# Design review: an antibody Fv against a Nocardioides DivIVA domain-containing protein

The target is a DivIVA domain-containing protein from Nocardioides, possibly a single domain of it.

Target sequence: MDGTYDAQAGTRFPTTKWREGYDVASVDEFVARAERAVSFRDGSVRSEDVEQVRFAPVRWRTGYDMDAVDTHLEQLASQLKGIES

Starting heavy-chain and light-chain variable domains: VH: EVQLQESGPSLVKPSQTLSLTCSVTGDSVEDDGWSWIRKFPGNKLEYMGYISDEGQTGYHPSLKSRISITRDTSKNQHYLQLSSVTTEDTATYYCANDYLDYWGEGTLVTVSA VL: DIVLTQSPATLSVTPGDSVSLSCRASQSVSKSLHWYQQKSHESPRLLIKYISDRESGIPSRFSGSGSGTDFTLSINSVETEDFGMYFCQQSYGSLLTFGGGTKLEIK

Co-folded model of the target and the binder:
Amino acid sequence: MDGTYDAQAGTRFPTTKWREGYDVASVDEFVARAERAVSFRDGSVRSEDVEQVRFAPVRWRTGYDMDAVDTHLEQLASQLKGIES
Amino acid sequence: EVQLQESGPSLVKPSQTLSLTCSVTGDSVEDDGWSWIRKFPGNKLEYMGYISDEGQTGYHPSLKSRISITRDTSKNQHYLQLSSVTTEDTATYYCANDYLDYWGEGTLVTVSA
Amino acid sequence: DIVLTQSPATLSVTPGDSVSLSCRASQSVSKSLHWYQQKSHESPRLLIKYISDRESGIPSRFSGSGSGTDFTLSINSVETEDFGMYFCQQSYGSLLTFGGGTKLEIK
């Protein structure tokens, strides 16, 4: 099925080949920072930052599957809210 | 600000090749992707295809055998060619950027004997 | 192809009315659903991107909502300048497609 992600090893999220996705570098950079903030509980990324983040869309090149990234961001925001309360 | 302007013939005979130019100002044509869209009589919009910032193209499946989208970085222009036209290709043709937030003014092309 | 079905085809209103225009996708388009306005003799104008993000310069009376397959463009207190065609457009699939449009006209 065209537009489905390619499950190749070594990426944080499924990638897209034939549909709109998020810029890989931007997602990887932000998610790494947010995951570190969860692990270290240091406030370096707040739940509000995760809720407000916007990644550049890409279409005719490899990008991350938007639904997969958005689901993970929801989980990160929830974890950060737990730390903040 | 990006500005786009279509130019080319307004009347084309059946079986000929329709050739349109999109002139870009406020951006370099090699720095973004560019698209062609047409609007048929009756207000139906059809996405025709694109050329990416890296020069890769993609086309509507129904047009694939007849369409070519190219660019010329020295003139800061991109182009549409549609071969073997019929009266069903009569439409207003627009160029746009890849995110479809900047559009040209559109040019009506009539295909008639 | 991802088909976008807009309803109603025509919506007749008096300035000051509030209206809702519907766009239904034949399969999920995630959040890659956008709205355009096109007035007579003009090119399409992007109003709303990614369901609800208003483009710069678009009046706040325009708003978008929905998810997956069902989307709505709302216009609170229609002004005379708002009459014209409205199209939804999806950028999720490999082939970009537009809805058939809703004509907003004066009653």

The site centers on two target loop stretches, Trp18 to Tyr22 and Pro57 to Arg61, along with helical Asp67 and Asp70. Numbering runs sequentially along each chain rather than by an antibody scheme. Binder residues are marked heavy-chain or light-chain, and all others are the target's. The structures are computed rather than measured, so every binding effect is a prediction.

## Light-chain serine 30 to arginine

Light-chain Ser30, in CDR-L1, hydrogen-bonds to target Asp67. With arginine, the variant is less likely to bind, by the model. No reliable pose emerges, so contacts cannot explain why a seemingly complementary charge fails.

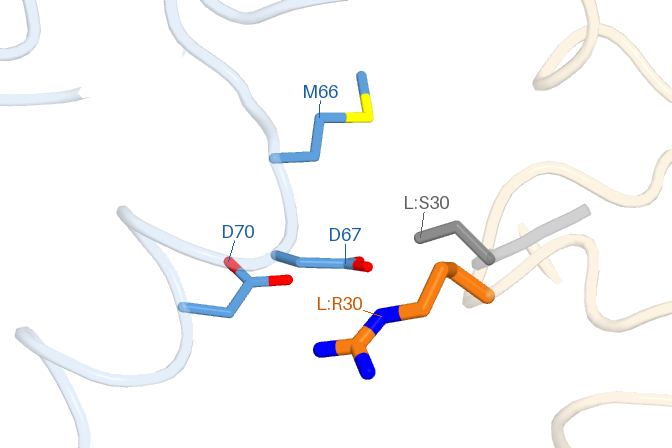
Light-chain serine 30 to arginine, with the old side chain gray, the new one orange, and target Met66, Asp67 and Asp70 blue. Each close-up shows one of several predicted models, with close polar atoms joined by dashes; the description keeps to bonds found in a majority of the models.

## Light-chain serine 30 to glutamate and tyrosine 92 to arginine

Light-chain Ser30 bonds to Asp67, while light-chain Tyr92 in CDR-L3 lies against Arg19, hydrogen-bonds to it and pairs backbones with Glu20. Swapping both is predicted to impair binding. The pose is uncertain, but each swap could bring like charges together. The starting design remains the baseline.

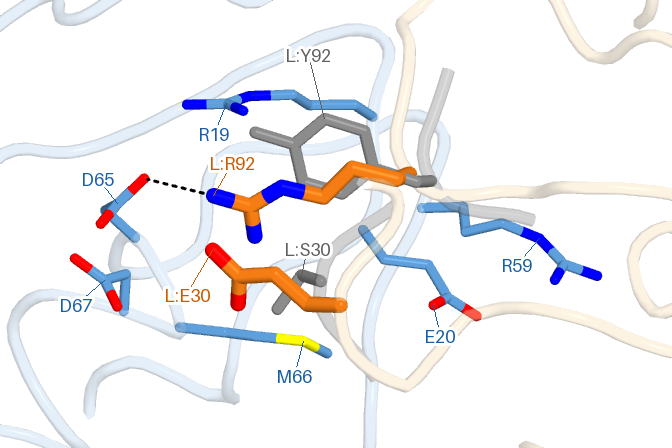
Light-chain serine 30 to glutamate and tyrosine 92 to arginine, with target Arg19, Glu20 and Asp67.

## Light-chain serine 94 to proline and leucine 96 to phenylalanine

In CDR-L3, light-chain Ser94 touches Trp18 and shares a backbone hydrogen bond with it, and light-chain Leu96 rests against Arg59. The variant is predicted to bind more tightly and becomes the baseline.

The proline makes a backbone hydrogen bond to Arg59, and the phenylalanine keeps the leucine's contact. Heavy-chain Ser52 reaches Trp60, while heavy-chain Tyr99 gains Arg59 but loses its bond to Pro57. A stiffer loop or a flat ring beside arginine could be responsible.

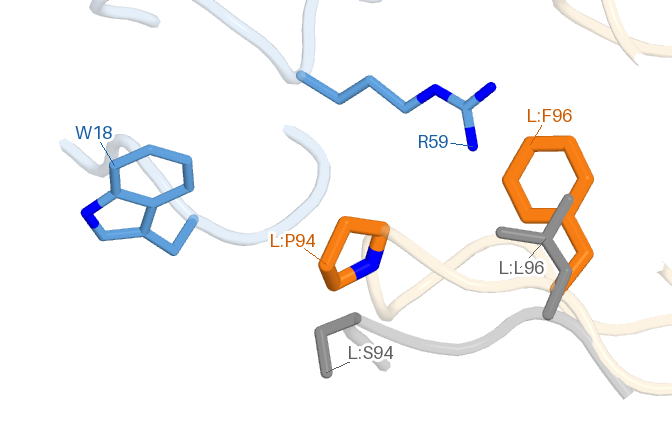
Light-chain serine 94 to proline and leucine 96 to phenylalanine, with target Trp18 and Arg59 and the old binder overlaid on the new pose.

## Heavy-chain aspartate 53 to glutamate

Heavy-chain Asp53, in CDR-H2, only grazes Trp60 and Arg61 in this baseline. Predicted affinity is about the same with glutamate, and aspartate stays. The longer acid finds no lasting contact, so probably little is gained or lost.

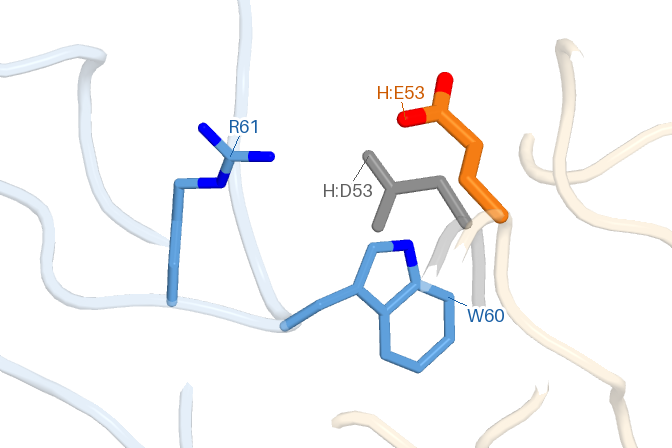
Heavy-chain aspartate 53 to glutamate, with target Trp60 and Arg61.

## Heavy-chain glycine 58 to tyrosine and tyrosine 99 to phenylalanine

Heavy-chain Gly58 in CDR-H2 has no stable target partner, whereas heavy-chain Tyr99 in CDR-H3 lies against Glu20, Pro57 and Arg59. The pair brings a predicted gain and is carried forward.

The new tyrosine meets Trp60, and the phenylalanine adds Val58 to the existing contacts. Trp60 also gains light-chain Pro94 while losing heavy-chain Ser52 and Asp98. Better nonpolar coverage of this loop may explain the gain, though the two swaps' shares are unresolved.

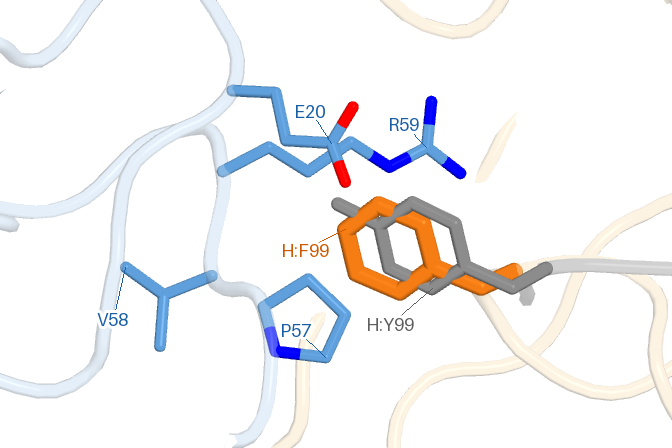
Heavy-chain tyrosine 99 to phenylalanine, with target Glu20, Pro57, Val58 and Arg59.

## Heavy-chain aspartate 53 to glutamate and phenylalanine 99 to valine

Heavy-chain Asp53 now forms a salt bridge with Arg61, and heavy-chain Phe99 spans Glu20 and Pro57 through Arg59. Predicted affinity is far lower after these swaps.

Neither new residue holds the target, and Arg59 loses heavy-chain Tyr47, Tyr50 and Asp98. Valine is probably too small to replace the ring. Glutamate, although neutral earlier, may also cost something now that there is a bridge to lose.

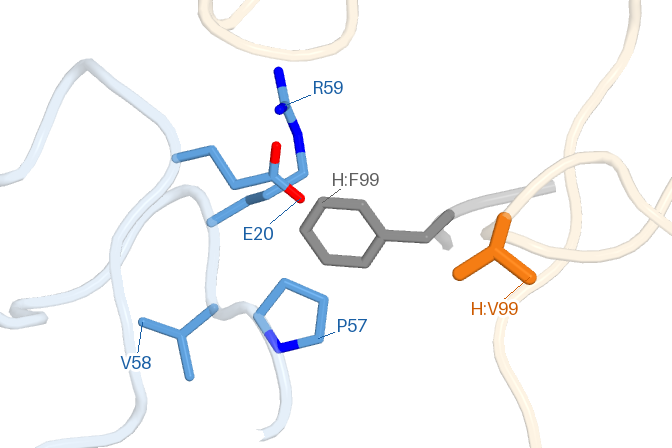
Heavy-chain phenylalanine 99 to valine, with target Glu20, Pro57, Val58 and Arg59.

## Light-chain serine 32 to alanine and phenylalanine 96 to valine

Light-chain Ser32 in CDR-L1 hydrogen-bonds to Glu20, and light-chain Phe96 flanks Arg59. By the model, this variant is much less likely to bind. It has no dependable pose, but losing the hydroxyl, the ring or both plausibly leaves those charged residues poorly supported.

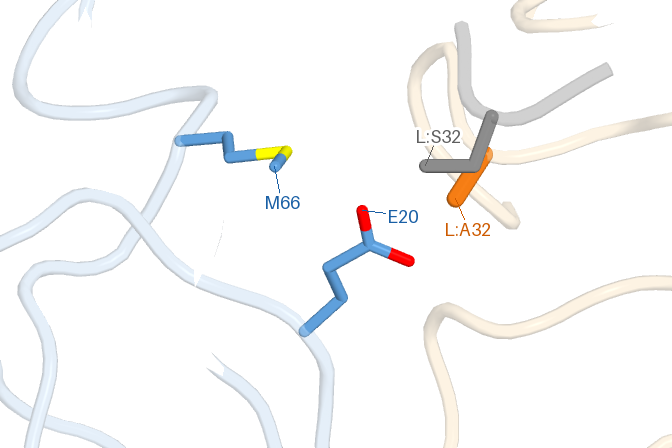
Light-chain serine 32 to alanine, with target Glu20 and Met66.

## Heavy-chain serine 52 to glutamine and light-chain glycine 93 to aspartate

Heavy-chain Ser52 in CDR-H2 makes no consistent contact, and light-chain Gly93 in CDR-L3 just brushes Trp18. Together the swaps are predicted to improve binding, and both enter the baseline.

The glutamine lies along Arg61, while the aspartate remains marginal at Trp18. Heavy-chain Glu54 gains a salt bridge to Arg61, light-chain Tyr50 meets Met66, and light-chain Pro94 meets Trp18. Glutamine's longer reach may help, but neither swap is tested alone.

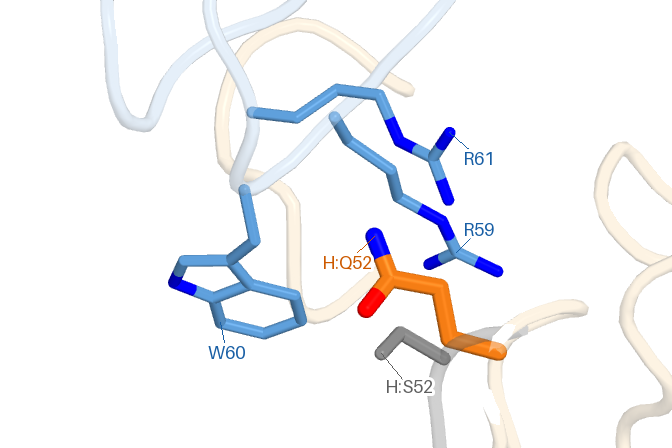
Heavy-chain serine 52 to glutamine, with target Arg59, Trp60 and Arg61.

## Light-chain leucine 95 to histidine

Light-chain Leu95, in CDR-L3, sits against Trp60. Histidine gives a predicted loss and is dropped.

The Trp60 contact disappears, and Arg59 exchanges heavy-chain Tyr47 and Tyr50 for hydrogen bonds with light-chain His34 and Tyr50. Nonpolar leucine may help keep this target loop seated toward the heavy chain.

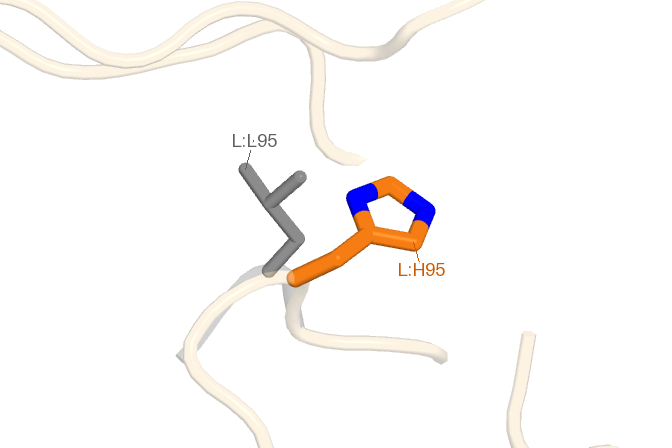
Light-chain leucine 95 to histidine, with the old binder overlaid on the new pose.

## Light-chain tyrosine 92 to tryptophan

Light-chain Tyr92 contacts Arg19 and pairs backbones with Glu20. Predicted affinity is higher with tryptophan, which joins the baseline.

Both interactions persist, and the indole reaches Met66, which light-chain Tyr50 releases. The larger ring likely suits a surface running from arginine to methionine.

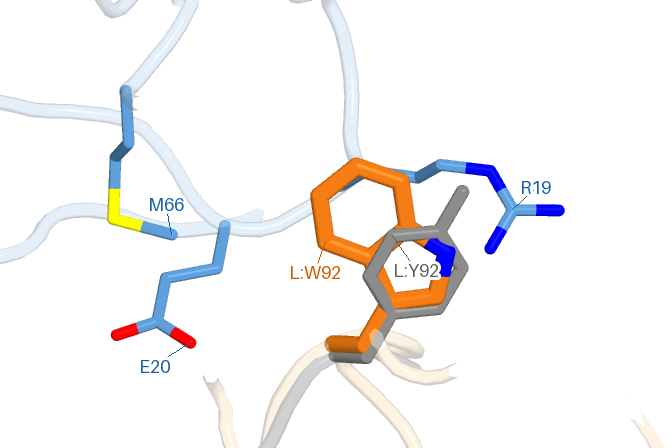
Light-chain tyrosine 92 to tryptophan, with target Arg19, Glu20 and Met66.

## Heavy-chain tyrosine 58 to glutamine and light-chain aspartate 93 to threonine

Heavy-chain Tyr58 rests on Trp60, while light-chain Asp93 has no regular partner. The variant is predicted to bind more weakly.

Threonine picks up Trp18, but glutamine lets go of Trp60, and Arg59 again shifts to light-chain partners. The lost aromatic contact may outweigh the new one.

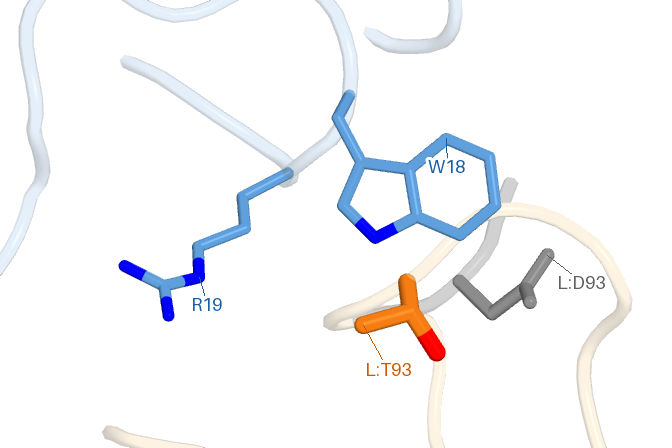
Light-chain aspartate 93 to threonine, with target Trp18 and Arg19.

## Light-chain leucine 95 to threonine

Light-chain Leu95 only skims Trp60 in the current baseline. Threonine produces a large predicted loss.

It makes no lasting contact, and Arg59 changes partners as it does with histidine. So slight a direct contact hardly explains the loss, which suggests that leucine helps shape the binding surface.

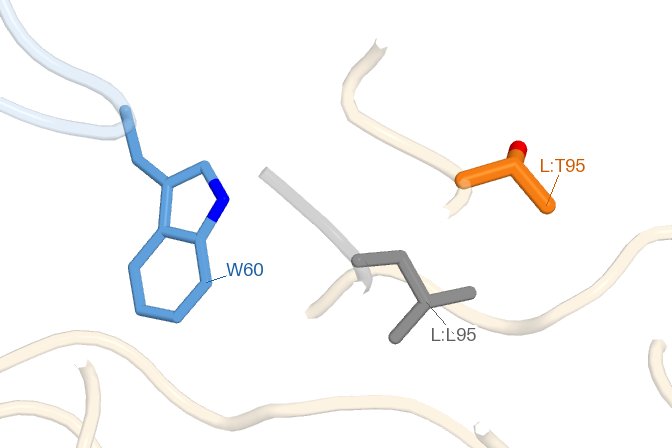
Light-chain leucine 95 to threonine, with target Trp60.

## Heavy-chain glutamine 52 to aspartate and light-chain lysine 31 to arginine

Heavy-chain Gln52 touches Arg61 and hydrogen-bonds to the backbone of Arg59 and Trp60. Light-chain Lys31, in CDR-L1, bonds to Tyr22, touches Met66 and pairs with Asp70. The swaps are predicted to impair binding.

Aspartate forms a salt bridge with Arg61, and arginine keeps Met66 while bridging Asp67 and Asp70. The added charge pairs apparently fail to repay the lost hydrogen bonds and a broken bridge between light-chain Asp53 and target Arg54.

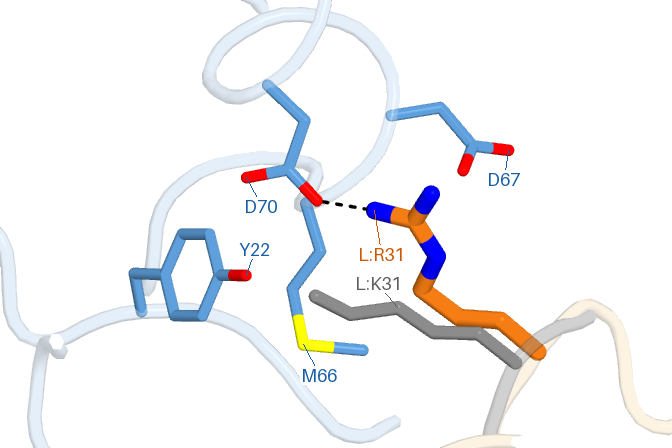
Light-chain lysine 31 to arginine, with target Tyr22, Met66, Asp67 and Asp70.

## Heavy-chain tyrosine 50 to isoleucine and light-chain serine 32 to aspartate

Heavy-chain Tyr50 in CDR-H2 supports Arg59 and Trp60, and light-chain Ser32 bonds to Glu20. The model makes this variant far less likely to bind. Without a trustworthy pose, repulsion from Glu20 and the missing ring are only candidate causes.

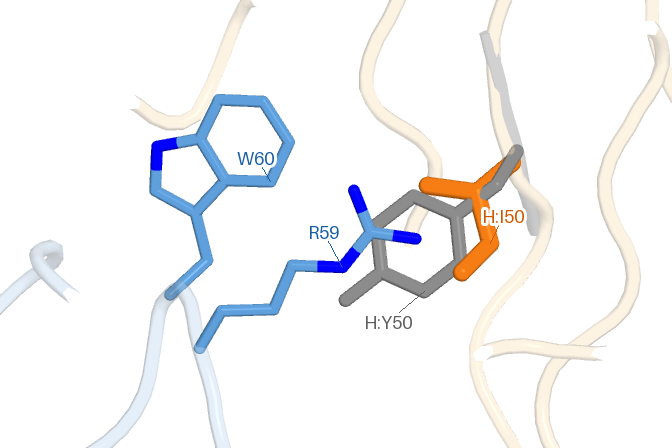
Heavy-chain tyrosine 50 to isoleucine, with target Arg59 and Trp60 and the variant overlaid on the earlier pose.

## Heavy-chain phenylalanine 99 to tyrosine

Heavy-chain Phe99 contacts Glu20, Pro57, Val58 and Arg59. Restoring tyrosine lowers predicted affinity, so phenylalanine stays.

Tyrosine keeps Pro57 and Arg59 and bonds to the latter's backbone, but loses Glu20 and Val58. Heavy-chain Gln52 also loses its bond to Trp60. The hydroxyl probably shifts the ring out of its better fit.

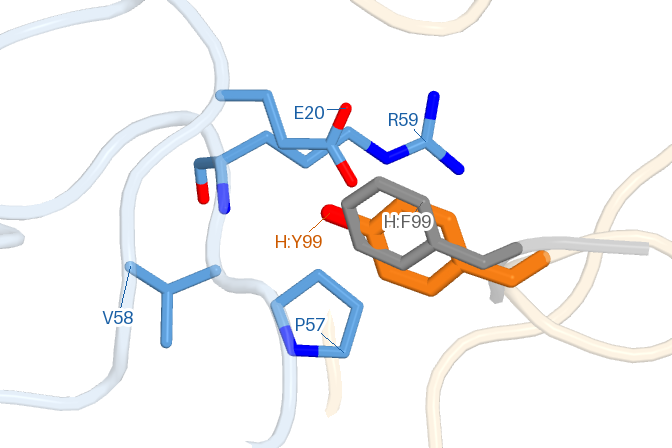
Heavy-chain phenylalanine 99 to tyrosine, with target Glu20, Pro57, Val58 and Arg59.

## The resulting design and what the target wants

The best design carries heavy-chain Gln52, Tyr58 and Phe99 with light-chain Trp92, Asp93, Pro94 and Phe96. It is predicted to bind far more tightly than the start, with a confidently modeled interface.

Final sequences: VH: EVQLQESGPSLVKPSQTLSLTCSVTGDSVEDDGWSWIRKFPGNKLEYMGYIQDEGQTYYHPSLKSRISITRDTSKNQHYLQLSSVTTEDTATYYCANDFLDYWGEGTLVTVSA VL: DIVLTQSPATLSVTPGDSVSLSCRASQSVSKSLHWYQQKSHESPRLLIKYISDRESGIPSRFSGSGSGTDFTLSINSVETEDFGMYFCQQSWDPLFTFGGGTKLEIK

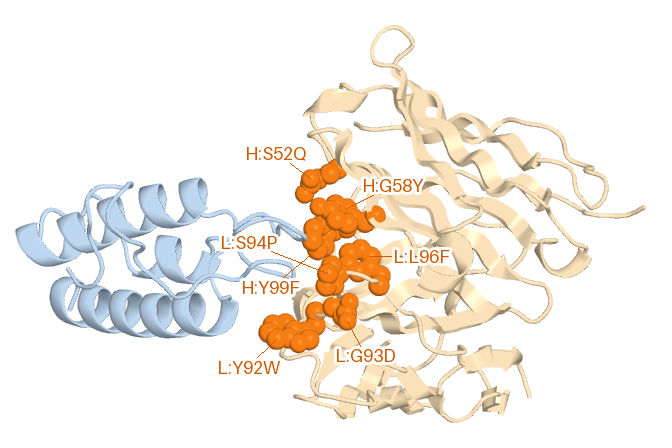
The final complex, with the target pale blue, the binder pale orange and side chains changed from the start as orange spheres.

Around target Pro57 to Trp60, the predictions favor aromatic rings: heavy-chain Tyr50, Tyr58 and Phe99, and light-chain Phe96 near light-chain Pro94. Polar partners complete this patch, with heavy-chain Tyr47 and Asp98 holding Arg59, heavy-chain Gln52 bonding to the loop backbone, and heavy-chain Asp53 and Glu54 pairing with Arg61.

Elsewhere they favor light-chain Trp92 across Arg19 and Met66, small hydroxyls at light-chain Ser30 for Asp67 and light-chain Ser32 and Ser91 for Glu20, and light-chain Lys31 for Tyr22 and Asp70.

Single swaps directly support heavy-chain Phe99 and light-chain Ser30, Trp92 and Leu95; the other preferences rest on paired swaps or modeled contacts. The predictions disfavor trading interface rings for smaller side chains, charging the CDR-L1 serines, giving up hydrogen bonds for extra salt bridges, and making light-chain Leu95 polar, however little target it touches.